Interviewer: Which surface does this minibinder cover? Its target is a TlpA family protein disulfide reductase from Acidobacteriota.

Target: MEALAAGTLAPTFSLKDGEGKSHTLAEALKQGPVLLAFFKVSCPVCQFTFPFLERLHQGVKSKNSVRLWGISQDDARDTRDFAREWGCSFPLLIDEEGYPVSNHYGLTNVPTLFLVRPDGRIQVSSIGFDRKDIEAVAAEFGKLTGQRIPVFQPADNVPHYKPG

Starting binder: RRRRLYETELLASVKANGYNLDIYRQKKRSSSSSDRYDYYVEISDDDDDDDDDIEYHDFASGINWTAEKMVDIVLKNLR

Predicted structure:
């Protein structure tokens, strides 16, 4: 079992967020790339990573040309509590009840990130917290939105990598 | 950040490459009808003076992880 590699075709899916709204990958990709961030609420590296993903979201939230979705392995209540505690405002979709999307993406660890291109192929596949991979996503989102998105500041003192 | 220890079971402890690998299973706090688990491995140095260097490998839900399988993945990723 291994997470899908960059260059492979991302499995399509439709999942509901904590408010019951459906989100479909194939439809979102018609508007631009989608960053998928798989997580669980008990994971310390997820808790460390997601505030930085929120900075990325805040940098692009007024644009329709890019998307960021969290994919939760926990129920709606625990996922909502995670969003509140760690300050996440982007959609968090629920993959509970057998984890079909997580399993189809070959997850072994969390967090795991996939940047999916509009053609459906994975551009970035990143296991754990990898600063360079997040910077690559930020650079791509910045290019597509015409913005500079400084996810990491010197004062953050973040490591280059934390295994998930 | 410390992992909450609610309903946590130590499955195994393994020494490898100068590290201690403590393999855990923790019952999720989901609805009362669910018996689902989170799996993770804590990695620490053999040096007792370095309590702040705990690393976690958190494994995806929906797979029946064994300690042996989790250790293999951790060791592959320690490079």
């Amino acid at each position: 079992m291994e997470a899908l590699a960059a260059g492979t075709l991302a499995p399509t899916f439709s999942l509901k967020d904590g408010e019951g709204k459906s989100h479909t990958l194939a439809e979102a990709l018609k508007q631009g790339p989608v960053l998928l961030a798989f997580f669980k609420v008990s994971c310390p590296v997820c808790q460390f990573t997601f505030p930085f993903l929120e900075r990325l979201h805040q940098g692009v939230k007024s644009k329709n040309s890019v998307r960021l979705w969290g994919i939760s392995q926990d129920d709606a209540r625990d996922t909502r509590d995670f969003a509140r505690e760690w300050g996440c405002s982007f959609p968090l979709l629920i993959d509970e009840e057998g984890y079909p999307v997580s399993n189809h993406y070959g997850l072994t660890n969390v967090p795991t990130l996939f940047l999916v291109r509009p053609d459906g192929r994975i551009q970035v596949s990143s296991i754990g917290f990898d600063r360079k991979d997040i910077e690559a996503v930020a650079a791509e989102f910045g290019k597509l939105t015409g913005q500079r998105i400084p996810v990491f500041q010197p004062a953050d003192n973040v490591p280059h990598y934390k295994p998930g | 950040r410390r992992r909450r220890l609610y309903e946590t079971e130590l499955l195994a402890s393994v020494k490898a490459n100068g590290y201690n690998l403590d393999i855990y299973r923790q019952k999720k706090r989901s609805s009362s009808s669910s018996d689902r688990y989170d799996y993770y491995v804590e990695i620490s140095d053999d040096d007792d003076d370095d309590d702040d260097d705990i690393e976690y490998h958190d494994f995806a839900s929906g797979i029946n992880w064994t300690a042996e399988k989790m250790v293999d993945i951790v060791l592959k990723n320690l490079r």

Designer: Mostly target loops: Lys40 to Cys43, an acidic patch around Asp74 and Glu96, Leu107 to Val110, and the C-terminal tail. Every structure here is a model, and every binding outcome is predicted rather than measured.

Interviewer: Compare p.Phe59Gln with the start: which binds more tightly?

Designer: The start, by a wide predicted margin. In a binder loop, Phe59 rests against target Asn109 while its backbone hydrogen-bonds to target Lys40. The mutant cannot be placed reliably, so a need for that ring is only an inference.

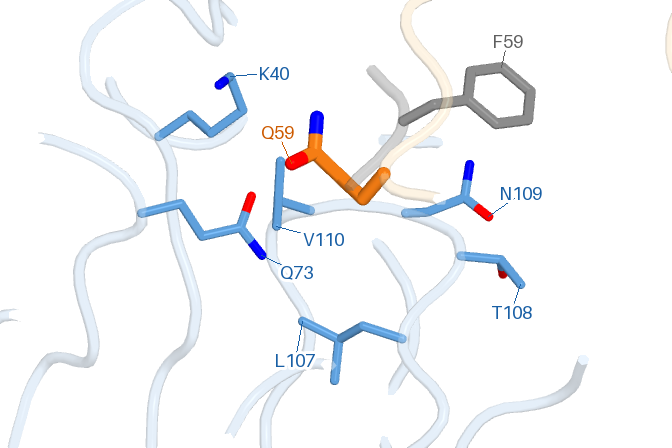
The p.Phe59Gln swap near target Lys40 and Asn109, with the old side chain gray, the new orange and target residues blue. The close-ups each come from a single predicted structure, whose polar contacts are dashed; the discussion ignores those that don't recur across predictions.

Interviewer: Is p.Asp58Thr + p.Phe59Met stronger or weaker than the start?

Designer: Predicted to be far weaker. On the binder's fourth strand, Thr58 keeps the backbone bond to target Val110 but loses aspartate's salt bridge to target Lys40. Binder Met59 still touches target Asn109. Either swap could be responsible.

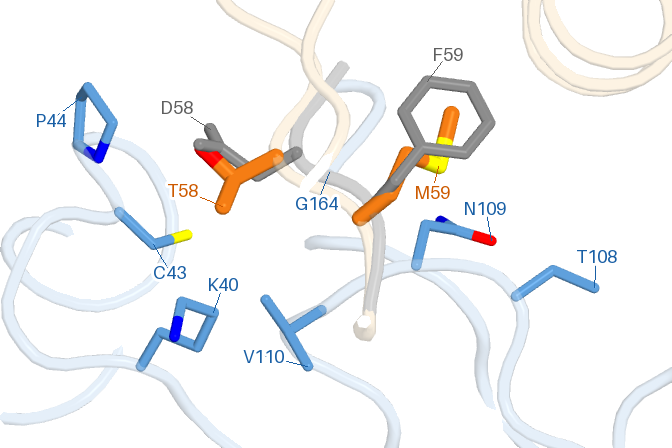
The p.Asp58Thr + p.Phe59Met swaps beside target Lys40, Asn109 and Val110.

Interviewer: True or false: p.Arg3Phe + p.Leu5Tyr binds about as well as the start?

Designer: False; it is predicted to bind better. In the binder's opening loop, Phe3 gives up arginine's hydrogen bonds to target Ser42, while Tyr5 touches and hydrogen-bonds to that serine, where leucine had no steady contact. Both swaps carry forward.

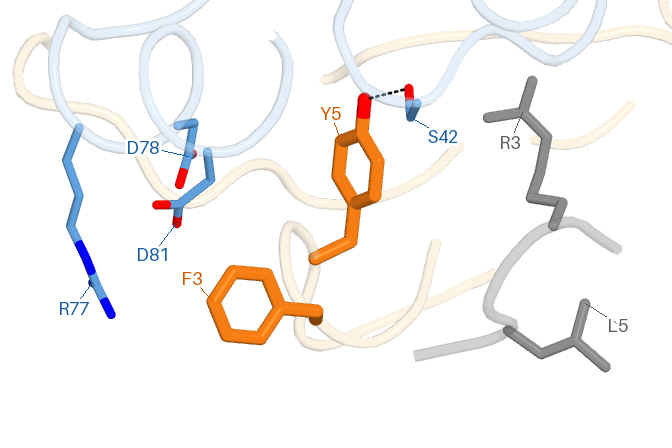
The p.Arg3Phe + p.Leu5Tyr swaps near target Ser42, with the old binder overlaid on the new pose.

Interviewer: Does binding drop on adding p.Ala60Leu + p.Ser61Ile?

Designer: Yes, steeply in the predictions. Binder Leu60 reaches target Ser102 but loses alanine's backbone bond to target Thr108, and binder Ile61 loses the backbone bond to target Gln73. Extra bulk may unseat this loop.

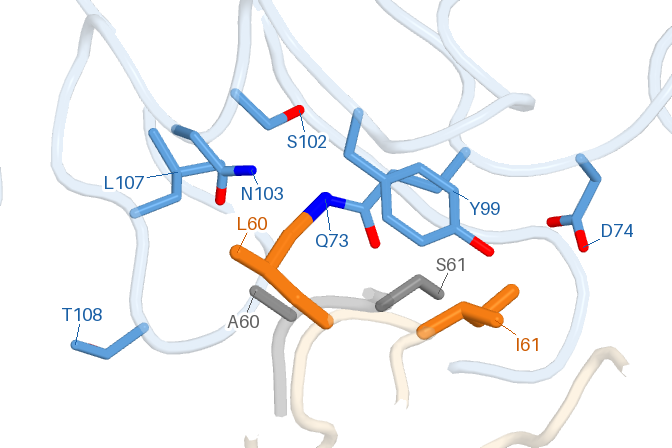
The p.Ala60Leu + p.Ser61Ile swaps among target Gln73, Ser102 and Thr108.

Interviewer: Which binds more tightly, p.Phe3Tyr + p.Arg79Asn or the best design so far?

Designer: The predictions heavily favor the best design so far. Binder Tyr3 only grazes target Ser42, and binder position 79 has no steady contact before or after. The contacts don't explain this loss.

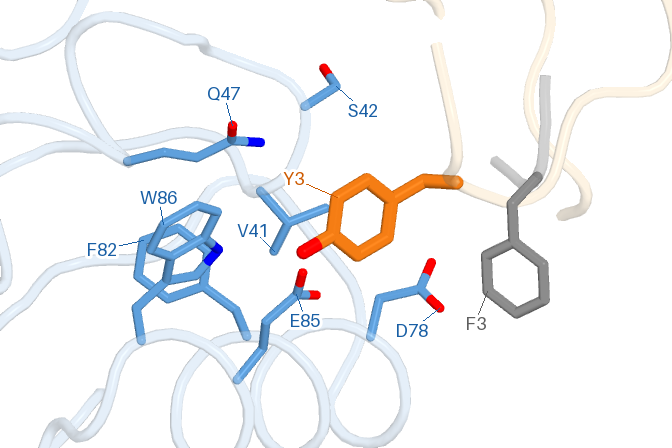
The p.Phe3Tyr swap near target Val41 and Ser42.

Interviewer: Is p.Arg4His + p.Asp38Tyr a stronger or weaker binder?

Designer: Much weaker, as modelled. Binder His4 loses arginine's contact with target Asp78. On the binder's third strand, Tyr38 leans against target Lys40, where aspartate formed a salt bridge. Both remove a charge facing its opposite, a plausible cost.

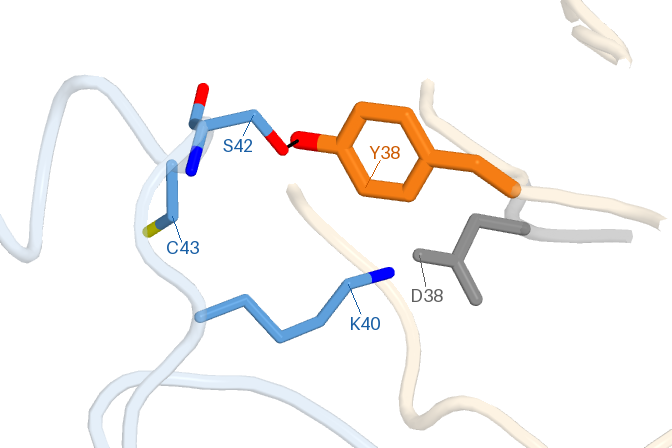
The p.Asp38Tyr swap beside target Lys40, Ser42 and Cys43.

Interviewer: Suppose I claim p.His57Tyr and the best design so far bind equally. True?

Designer: False; predicted binding improves, and the swap stays. Like histidine, Tyr57 on the binder's fourth strand lies against target Pro163 and Gly164, but it also reaches target Asn109. The larger ring seems to bridge the target's tail and loop.

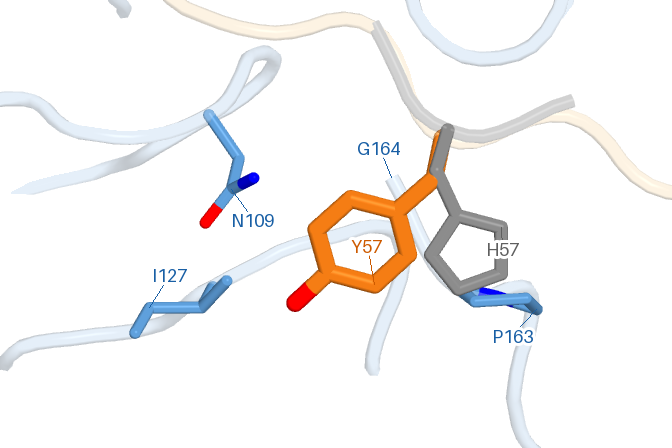
The p.His57Tyr swap with target Asn109, Pro163 and Gly164.

Interviewer: Judge p.Asp58Asn + p.Ser61Ala: does binding drop?

Designer: No, it is expected to hold steady, and the pair isn't kept. Binder Asn58 retains the backbone bond to target Val110, suggesting the charge is dispensable here. Binder Ala61 loses serine's hydrogen bond to target Lys40 but keeps the backbone bond to target Gln73.

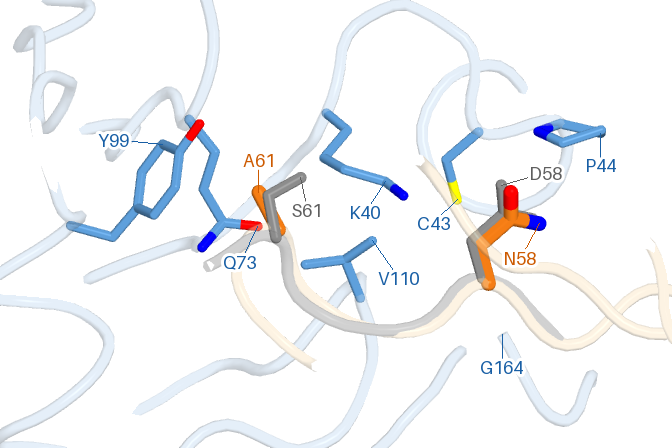
The p.Asp58Asn + p.Ser61Ala swaps near target Lys40, Gln73 and Val110.

Interviewer: Compare p.Ser30Ala + p.Ser31Asp + p.Arg36His + p.Ser61Asp with the best design so far: which holds tighter?

Designer: The best design so far, by prediction. Binder positions 30, 31 and 36 lose their links to target Glu96, Asp75 and Asp74, respectively. Binder Asp61 gains a salt bridge to target Lys40 but sits near target Asp74. Together, the swaps probably suit the acidic patch less well.

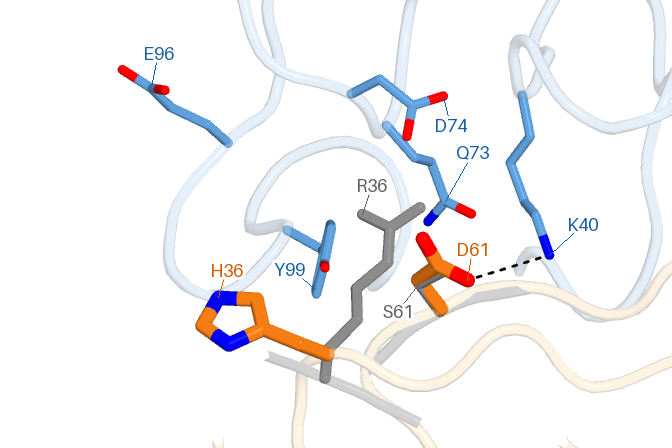
The p.Arg36His + p.Ser61Asp swaps among target Lys40, Asp74 and Glu96.

Interviewer: Is p.Tyr56Gln + p.Ser61Ala stronger or weaker?

Designer: Neither; computed binding is about level, so nothing carries forward. On the binder's fourth strand, Gln56 meets target Pro44 as tyrosine does, so a ring seems optional. Binder Ala61 again preserves its backbone bond.

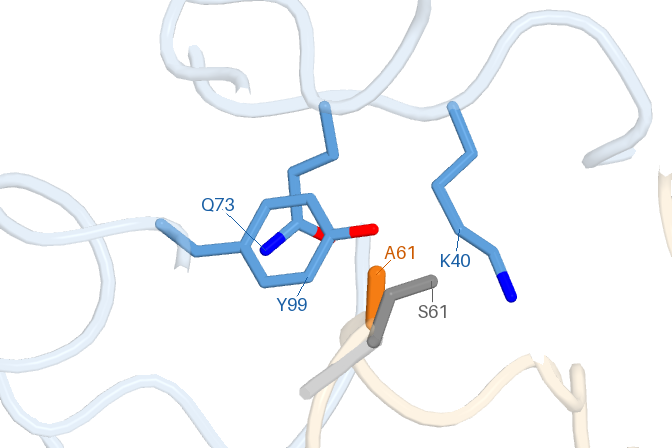
The p.Ser61Ala swap beside target Lys40, Gln73 and Tyr99.

Interviewer: True or false: p.Asn77Arg leaves binding about the same?

Designer: True in the predictions, so it is set aside. From the binder's helix, arginine keeps asparagine's backbone bond to target Tyr161 and adds packing and hydrogen bonds with that tyrosine and target Ile127. More contacts need not improve predicted binding.

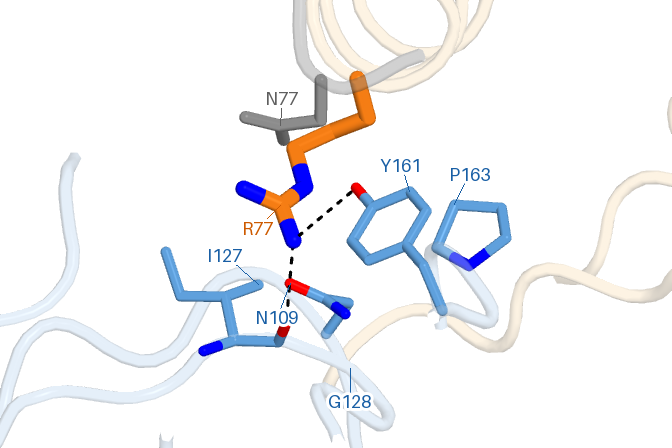
The p.Asn77Arg swap near target Ile127 and Tyr161.

Interviewer: Does binding fall with p.Arg36Leu + p.Glu55Ile + p.Ala60Tyr + p.Ile63Tyr?

Designer: Yes, the predicted fall is large. Binder Leu36 and Ile55 forfeit salt bridges to target Asp74 and Lys162. Binder Tyr60 keeps its backbone bond and touches more surface, and binder Tyr63 meets target Met1. Lost charge pairing or crowding could outweigh that packing.

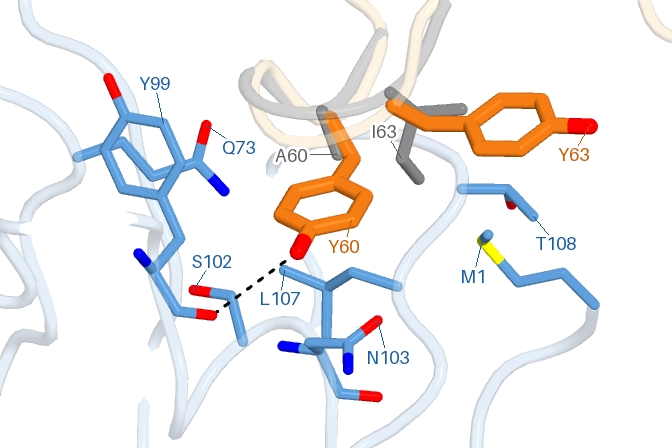
The p.Ala60Tyr + p.Ile63Tyr swaps among target Met1, Tyr99 and Thr108.

Interviewer: Which binds more tightly, p.Ser13Thr + p.Ser34Arg + p.Ser61Ala + p.Asn77Arg or the best design so far?

Designer: The mutant is predicted to, and all four swaps carry forward. Binder Ala61 nestles against target Gln73 and Tyr99, and binder Arg77 again reaches target Ile127, though earlier mutants carrying either come out level. Binder positions 13 and 34 have no steady contact before or after. Binder Arg34 might attract the acidic patch from a distance, but no single swap earns the credit.

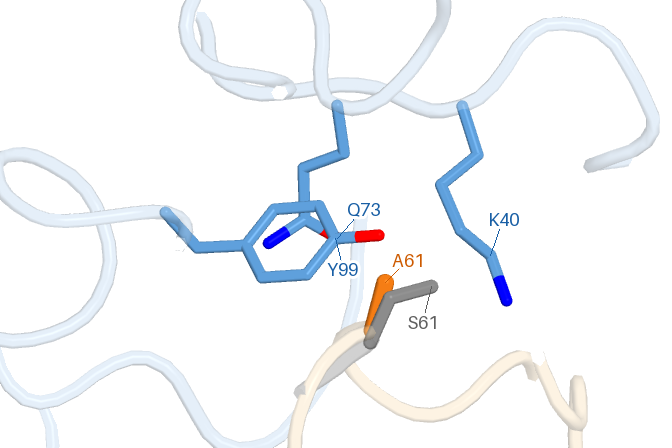
The p.Ser61Ala swap with target Lys40, Gln73 and Tyr99.

Interviewer: Is p.Arg1Tyr + p.Ser30Lys + p.Tyr39Glu + p.Phe59Tyr stronger or weaker than that?

Designer: Far weaker, by prediction. Beforehand, binder Arg1 pairs with target Glu85, binder Ser30 bonds to target Asp75 and Glu96, and binder Tyr39 and Phe59 lie by target Lys40. The mutant has no trustworthy placement, leaving the cause unclear.

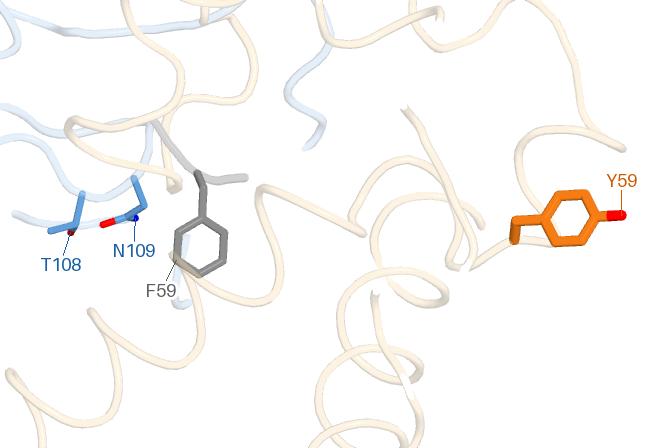
The p.Phe59Tyr swap near target Thr108 and Asn109, with the mutant overlaid on the earlier pose.

Interviewer: My claim is that p.Arg4Ser + p.Lys28Phe matches the best design so far. True?

Designer: False; modelled binding is worse. Binder Ser4 loses arginine's salt bridges to target Asp78 and Asp81. On the binder's second strand, Phe28 merely brushes target Asp74 and Asp78, both salt-bridge partners of the lysine. These acids appear to want positive neighbors.

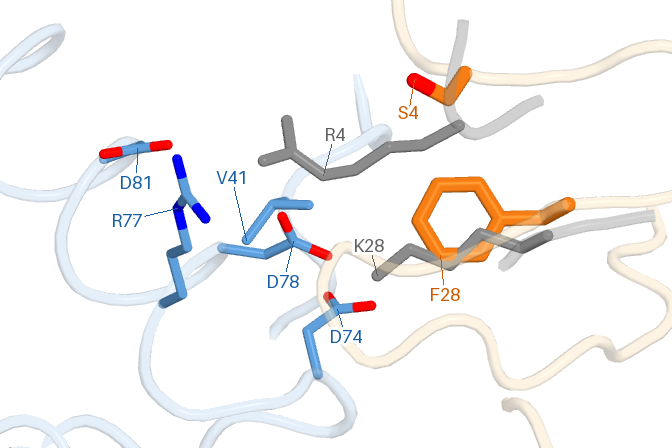
The p.Arg4Ser + p.Lys28Phe swaps near target Asp74, Asp78 and Asp81.

Interviewer: Judge p.Lys28His + p.Tyr56Gln: does binding drop?

Designer: Yes, it is predicted to. Binder His28, probably uncharged, loses lysine's salt bridges, while binder Gln56 still meets target Pro44. That glutamine is tolerated in an earlier pair, so losing lysine is the likelier cause.

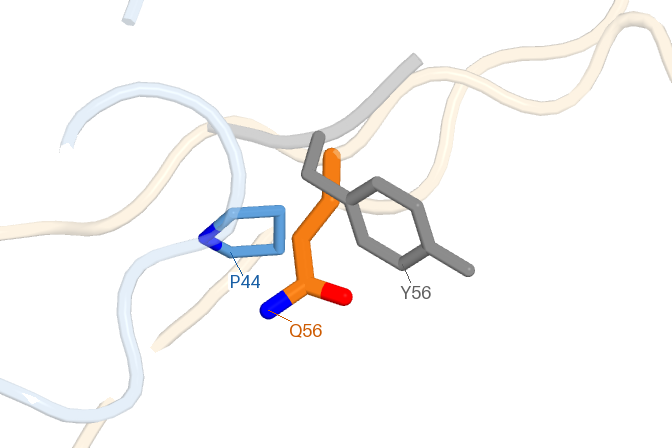
The p.Tyr56Gln swap beside target Pro44.

Interviewer: Which design comes out best overall?

Designer: The one carrying p.Arg3Phe + p.Leu5Tyr + p.Ser13Thr + p.Ser34Arg + p.His57Tyr + p.Ser61Ala + p.Asn77Arg. It is predicted to bind far better than the start, with a confidently modelled interface.

Its sequence: RRFRYYETELLATVKANGYNLDIYRQKKRSSSSRDRYDYYVEISDDDDDDDDDIEYYDFAAGINWTAEKMVDIVLKRLR

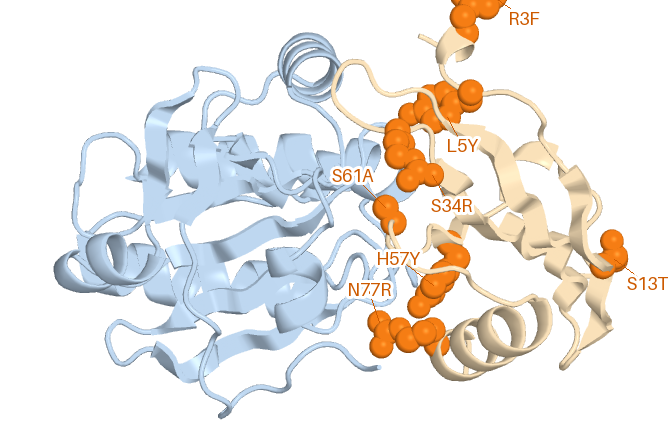
The whole final complex, target pale blue and binder pale orange, with side chains that differ from the start as orange spheres.

Interviewer: What does this target want from a binder?

Designer: The predictions favor a central stretch, binder positions 57 to 61, whose backbone bonds to target Val110, Thr108 and Gln73. They favor tyrosine at 57, aspartate or asparagine at 58, phenylalanine at 59, and small residues at 60 and 61.

Around it, they favor matched charges: binder Arg4, Lys28 and Arg36 facing target acids, and binder Asp38 and Glu55 facing target lysines. Binder Ser30 and Ser31 supply hydrogen bonds, and binder Tyr5 covers target Ser42.

They argue against trading those charges for neutral side chains, enlarging binder positions 60 and 61, or replacing binder Phe59. Most swaps come in groups, so the preferences at 57 and 59, each isolated by a single swap, are the firmest.